How does a protein grip a surface where oily and charged groups lie side by side? On this helix-turn-helix domain of the AraC/XylS type, from Pseudomonadota, the site mixes leucines and aromatic rings with arginines and a glutamate. A binder has to cover the first kind without stranding the second away from water.

The target's sequence is: MSRREFQRVRDYCYAHLGQPLSLQTLATLCGLSRFQFLRRFQQHTGMTPHAWLKRLRLEQACRLLSRPEYSVAQVAAEVGFYDQSHFSRAFRQAFAVAPSAW

The binder is a nanobody, which starts as: QVQLVESGGGLVQPGGSLRLSCAASGFTLSKFLMYWVRQAPGKGPEWLSHMWPDDGAIKYTDSVKGRFTISRDNAKNTLYLQMNSLKPDDTAVYYCVAINFEGPRFRYWGQGTQVTVSS

Predicted complex (target, then binder):
Amino acid sequence: MSRREFQRVRDYCYAHLGQPLSLQTLATLCGLSRFQFLRRFQQHTGMTPHAWLKRLRLEQACRLLSRPEYSVAQVAAEVGFYDQSHFSRAFRQAFAVAPSAW
Amino acid sequence: QVQLVESGGGLVQPGGSLRLSCAASGFTLSKFLMYWVRQAPGKGPEWLSHMWPDDGAIKYTDSVKGRFTISRDNAKNTLYLQMNSLKPDDTAVYYCVAINFEGPRFRYWGQGTQVTVSS
């Protein structure tokens, strides 16, 4: 997987974070099967697309939490987490602090 | 090899000032999300302030607003925390943290530097 192909996947995911993002959709962007995409993505990044997408959602969450118009619940929904409870747990594991403290 | 080394801690009287430094090596500090965390004895970690890698946007927790200032010197690859009007409640080990959103290792911690505020 080239740096440009990876950046294309990253840009696409970032623009669509609040929506379901399937492995099939990402593989299609690269002209690959789901299995080929999974393997090449993991070789390039050292992680699964699911784990990587969670990090991207958490990155955007940090940016939104800096804005006063967003609640934690709204941020969780905006970045594509199923509910606030799952979001808060993932955020604390990643950053060692609660999203409300951010 | 990524490394964060904090320094500048010590014993200071209430109302005093300290400047903490976090020297980064193995990466370009301005490319990572950087933040300061402190941990007092018997307590969990407390986020204090962060600085974003792109525009350098800054945020502080309420308990340190107006007293602490985060900054960076890109030429020295170093993050700073200027701490003024120190209180006994500021006594803790202070850590700098680097967040890499793109690599397999997400979070790097420094070793910490002890700050003690006491008469």

Residues are numbered sequentially along each chain, not by an antibody scheme. All structures are computed, and each edit's effect is inferred from how a modelled interface is rated, not from experiment. Each variant is compared with the template, the best design so far.

What happens with F101→L and P104→R, both in the binder's CDR3 loop? The pair is predicted to destabilize the complex severely. In the template, F101 rests against the target's E59 and F95, and the backbone of P104 hydrogen-bonds to target R55. The variant has no reliable placement. Losing the ring or the proline's rigidity could be responsible.

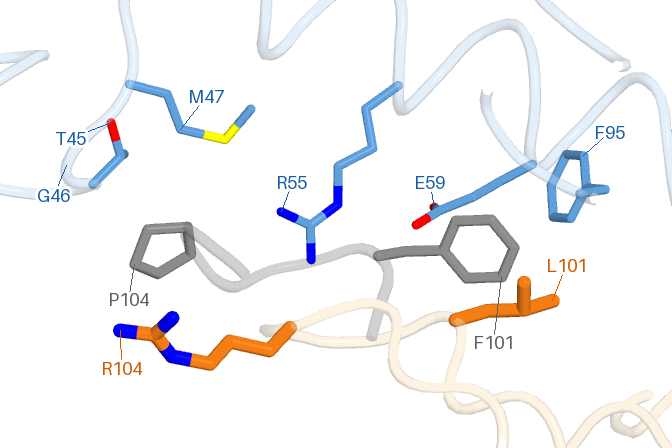
F101→L and P104→R near target R55, E59 and F95, with old side chains gray, new ones orange and target residues blue. Each close-up shows one of several predicted models, with close polar atoms joined by dashes; only those that persist from model to model count as bonds in the text.

How does E102→T, in the same loop, fare? The calculation is essentially indifferent, and the template stays. The glutamate forms a salt bridge with target R10, whereas threonine only grazes target M47 and R55. That bridge seems to be worth little.

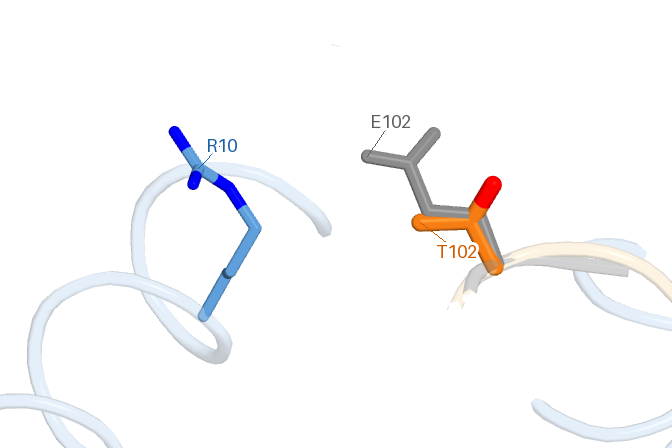
E102→T beside target R10.

What about E102→L together with Y35→L in CDR1? This variant is predicted to stabilize the complex and becomes the template. Binder L102 trades the salt bridge for packing against target W52, R55 and L56, a largely oily patch that plausibly suits leucine. L35 gives up tyrosine's hydrogen bond to the target's F95 backbone but still meets target W102. Binder F101 also gains target L58, C62 and a backbone hydrogen bond to R55, while some contacts from binder W47, P104 and R107 lapse. Neither edit can take the credit alone.

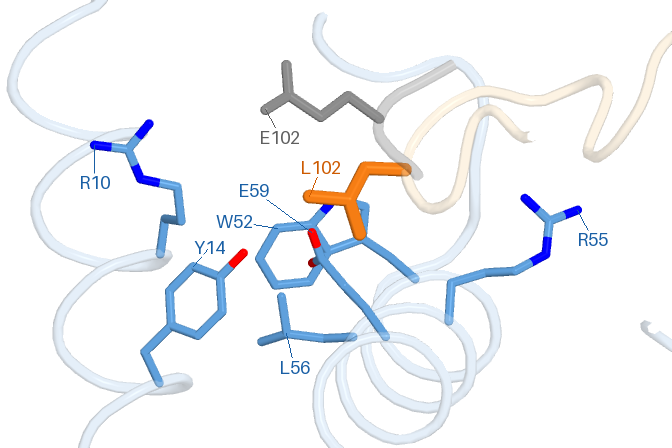
E102→L among target R10, W52, R55 and L56.

What follows from D54→I in CDR2, combined with F101→L and G103→T? The calculation strongly disfavors them and finds no dependable arrangement. They remove a salt bridge from binder D54 to target R63, the ring at 101, and a flexible glycine whose backbone hydrogen-bonds to target R55. Any of these could matter.

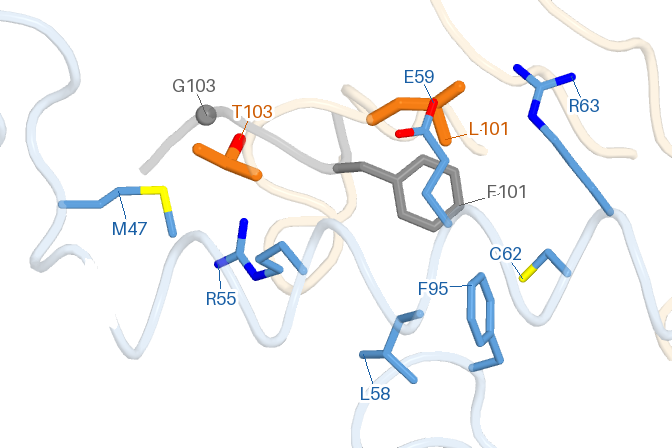
F101→L and G103→T near target R55, E59 and F95, with the variant laid onto the template's pose.

And if F101→L is paired with L102→M? Marked destabilization is predicted, with no trustworthy pose. Methionine keeps the oily character that faces target W52 and L56, so suspicion falls on position 101, though that edit is not isolated.

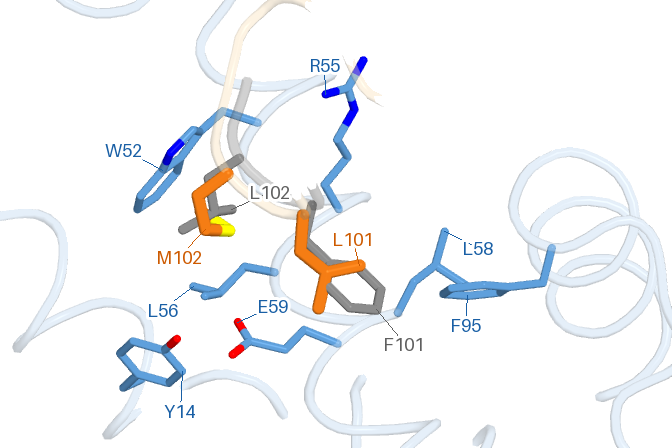
L102→M and F101→L facing target W52, R55, L56 and F95.

How do A57→S in CDR2 and L102→T and R107→N in CDR3 work together? Predicted stability hardly moves, so none is kept. Binder position 57 has no lasting contact either way. Threonine retains only target W52 of leucine's partners, and N107 merely brushes target A94, whose backbone the arginine hydrogen-bonds to. Opposing effects could be hidden here.

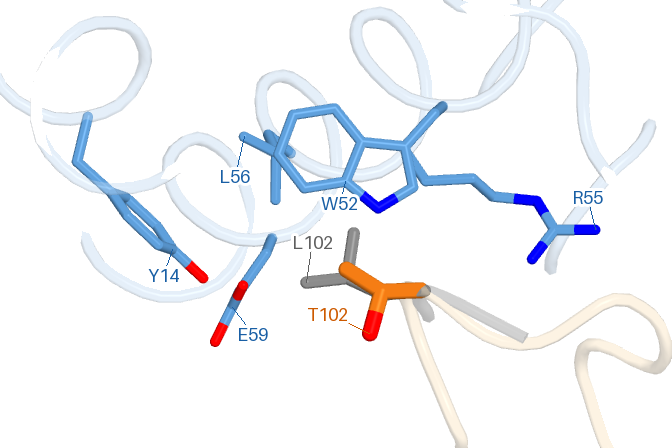
L102→T near target W52, R55 and L56.

What comes of L33→I in CDR1 with D54→E? Both are chemically conservative, yet the pair is heavily disfavored by the calculation. Binder L33 lies against target W102 and D54 pairs with target R63, but neither replacement holds a steady contact. Branching or reach apparently matters at one or both positions.

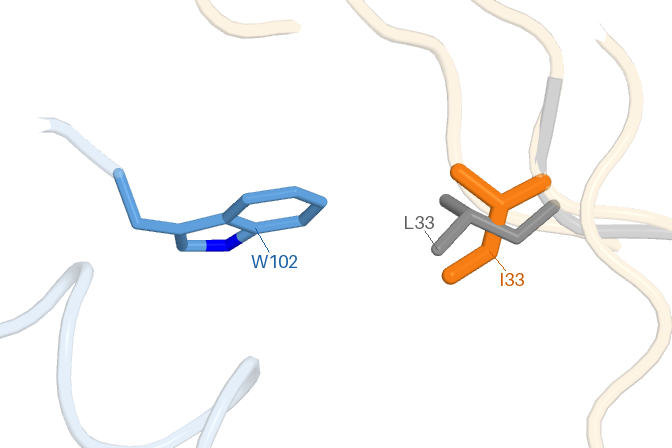
L33→I beside target W102.

What does F101→N do by itself? It is predicted to destabilize the complex greatly, and the binder finds no clear placement. Phenylalanine spans target L58, E59, C62 and F95, a mostly nonpolar surface that a small polar amide probably cannot cover.

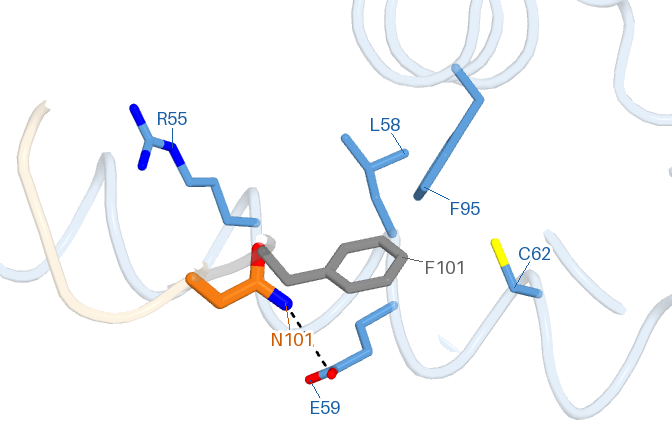
F101→N near target L58, E59, C62 and F95.

How does the nonpolar edit F101→V compare with the template? The calculation disfavors it sharply. Valine keeps the backbone hydrogen bond to target R55 and leans on R55 and E59, but loses L58, C62 and F95. Being oily seems insufficient without the ring's size and shape.

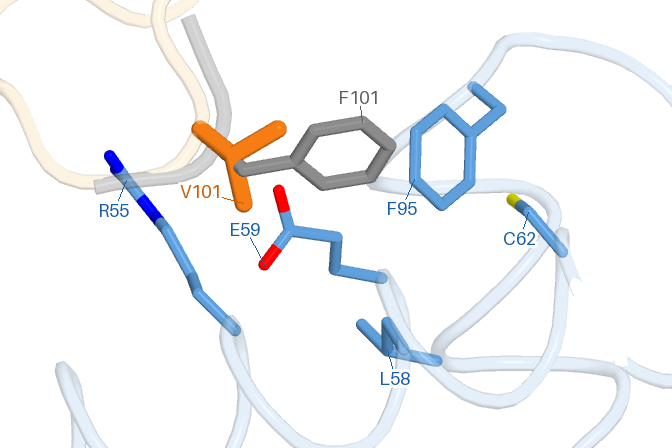
F101→V near target R55, L58, E59, C62 and F95.

What is the effect of R107→N alone? This edit is favored by the calculation and joins the template. A hydrogen bond to the target's A94 backbone gives way to a glancing touch, so the contacts do not explain the gain. The result does suggest that A57→S or L102→T offset it in the earlier combination.

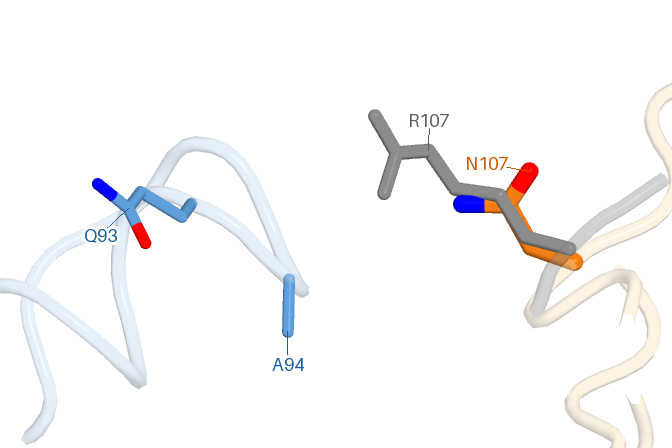
R107→N beside target Q93 and A94.

Where do P104→V and F106→N lead? They are predicted to destabilize the complex badly, leaving its arrangement uncertain. Binder P104 only skims target T45, G46, M47 and R55, while F106 sits against R55, A94 and F95. Losing that ring is a plausible cause, but the proline may also shape CDR3.

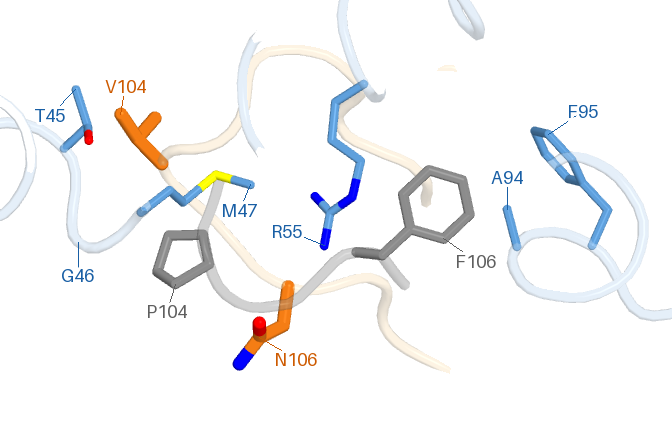
P104→V and F106→N near target M47, R55, A94 and F95, with the variant laid onto the template's pose.

How does CDR3 respond to I99→V, L102→W and P104→F? The calculation comes out strongly against the trio. Binder V99 still meets target F95, and the new tryptophan keeps target W52 and L56 but not R55. F104 gains target G46 and a backbone hydrogen bond to R55, and binder P45 reaches target A96. These contacts do not account for the drop, though the bulky rings might strain the loop.

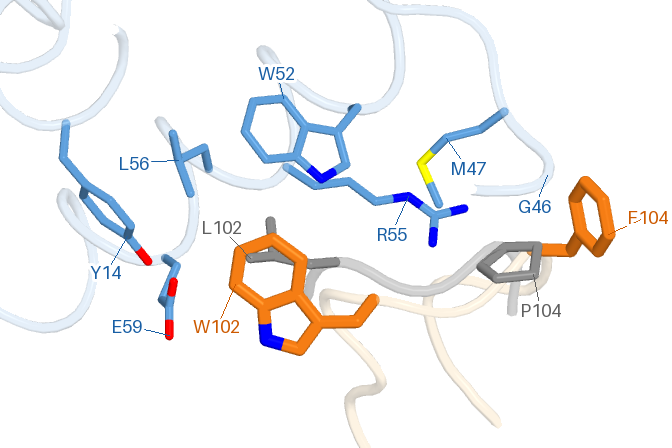
L102→W and P104→F near target G46, W52, R55 and L56.

What of L35→V, A57→S and K59→F, in CDR1 and CDR2? Together they are predicted to stabilize the complex, and all enter the template. Binder K59 touches target W102 and hydrogen-bonds to its backbone, whereas F59 lies against both W102 and S66. V35 and S57 make no steady contact, and binder I99 loses target F95. Ring-to-ring packing is an appealing explanation, but K59→F is never tested alone.

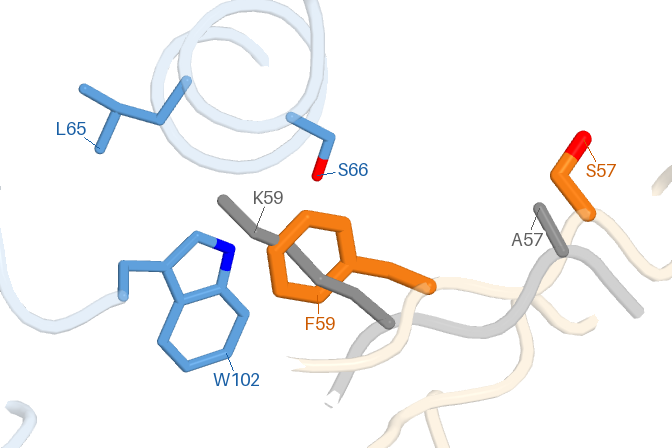
K59→F and A57→S near target L65, S66 and W102.

What results from H50→S and F59→E in CDR2, plus N107→D? The set is strongly disfavored, and the modelled binder adopts a different pose. Binder H50 and F59 both cover target W102 in the template. Now S50 grazes target F35, binder E59 hydrogen-bonds to the target's R34 backbone, and D107 loses the light touch on A94. Removing two rings from around the tryptophan may undo an anchor.

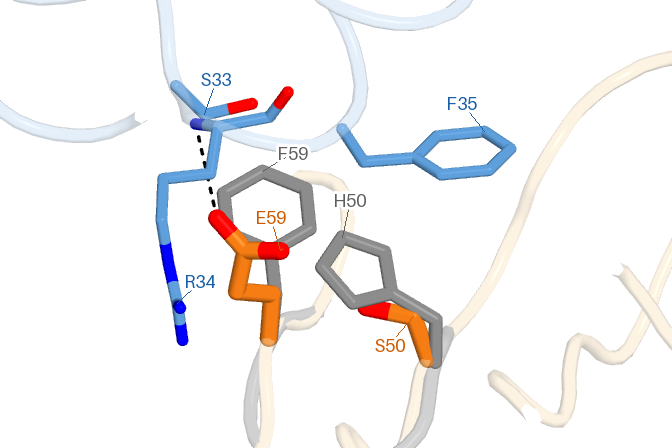
F59→E and H50→S near target S33, R34 and F35, with the old binder laid onto the new pose.

How about H50→L with N100→E in CDR3? This variant is predicted to destabilize the complex, though less drastically. L50 still meets target W102, but binder L33 and F59 no longer do, and position 100 just brushes target R55 before and after. Histidine may help organize its neighbours, although the added charge could also contribute.

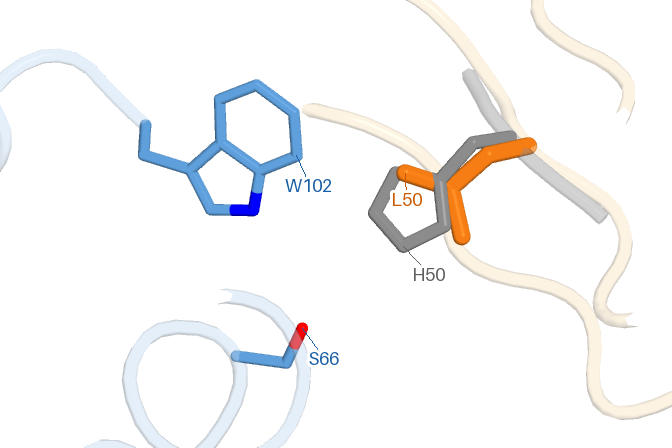
H50→L beside target S66 and W102.

What happens when F101→G removes that side chain entirely? The calculation disfavors it heavily and settles on no credible pose. Glycine offers nothing to target L58, C62 or F95, and it probably loosens the loop too.

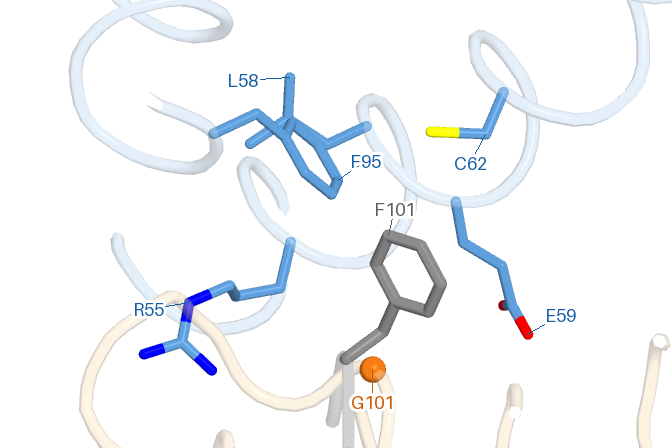
F101→G near target L58, C62 and F95, with the variant laid onto the template's pose.

And what does F101→K bring, with target E59 nearby? A large destabilization is predicted, again without a reliable placement. Any attraction to the glutamate apparently cannot repay the loss of the ring's packing on target L58, C62 and F95.

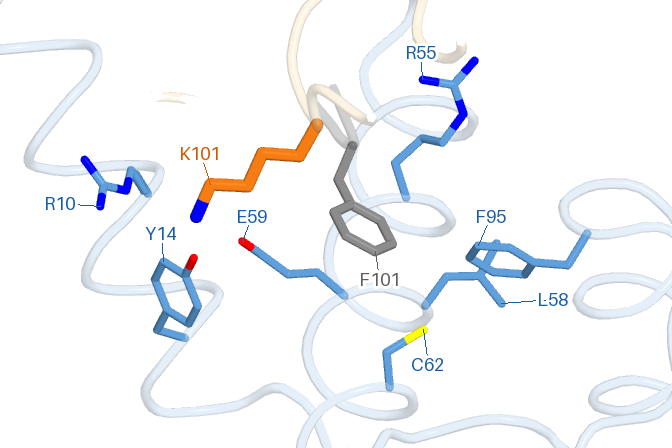
F101→K near target L58, E59, C62 and F95, with the variant laid onto the template's pose.

The best design overall is the template carrying Y35→V, A57→S, K59→F, E102→L and R107→N. The calculation favors it far above the start and models its interface with confidence.

Its sequence is: QVQLVESGGGLVQPGGSLRLSCAASGFTLSKFLMVWVRQAPGKGPEWLSHMWPDDGSIFYTDSVKGRFTISRDNAKNTLYLQMNSLKPDDTAVYYCVAINFLGPRFNYWGQGTQVTVSS

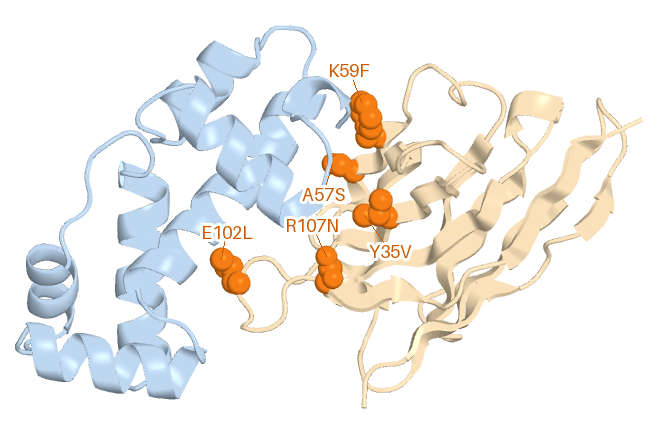
The whole final complex, target pale blue and binder pale orange, with side chains that differ from the start as orange spheres.

So what does this target want? The predictions favor, above all, phenylalanine at binder position 101, covering target L58, E59, C62 and F95. Beside it, the best design has L102 on target W52, R55 and L56, F106 on R55, A94 and F95, and backbone hydrogen bonds from 101 and G103 to R55. A second cluster of rings and nonpolar side chains, binder L33, W47, H50 and F59, surrounds target W102. Binder W52 lies across target E59, C62 and R63, while the short acid D54 pairs with R63. Asparagine is favored over arginine at 107, and the salt bridge to target R10 appears dispensable.

The predictions argue most clearly against small, polar or charged replacements at 101. Less certainly, because the edits came in groups, they discourage replacing P104 or F106, crowding CDR3 with extra rings, altering L33 or D54, and thinning the cover over target W102.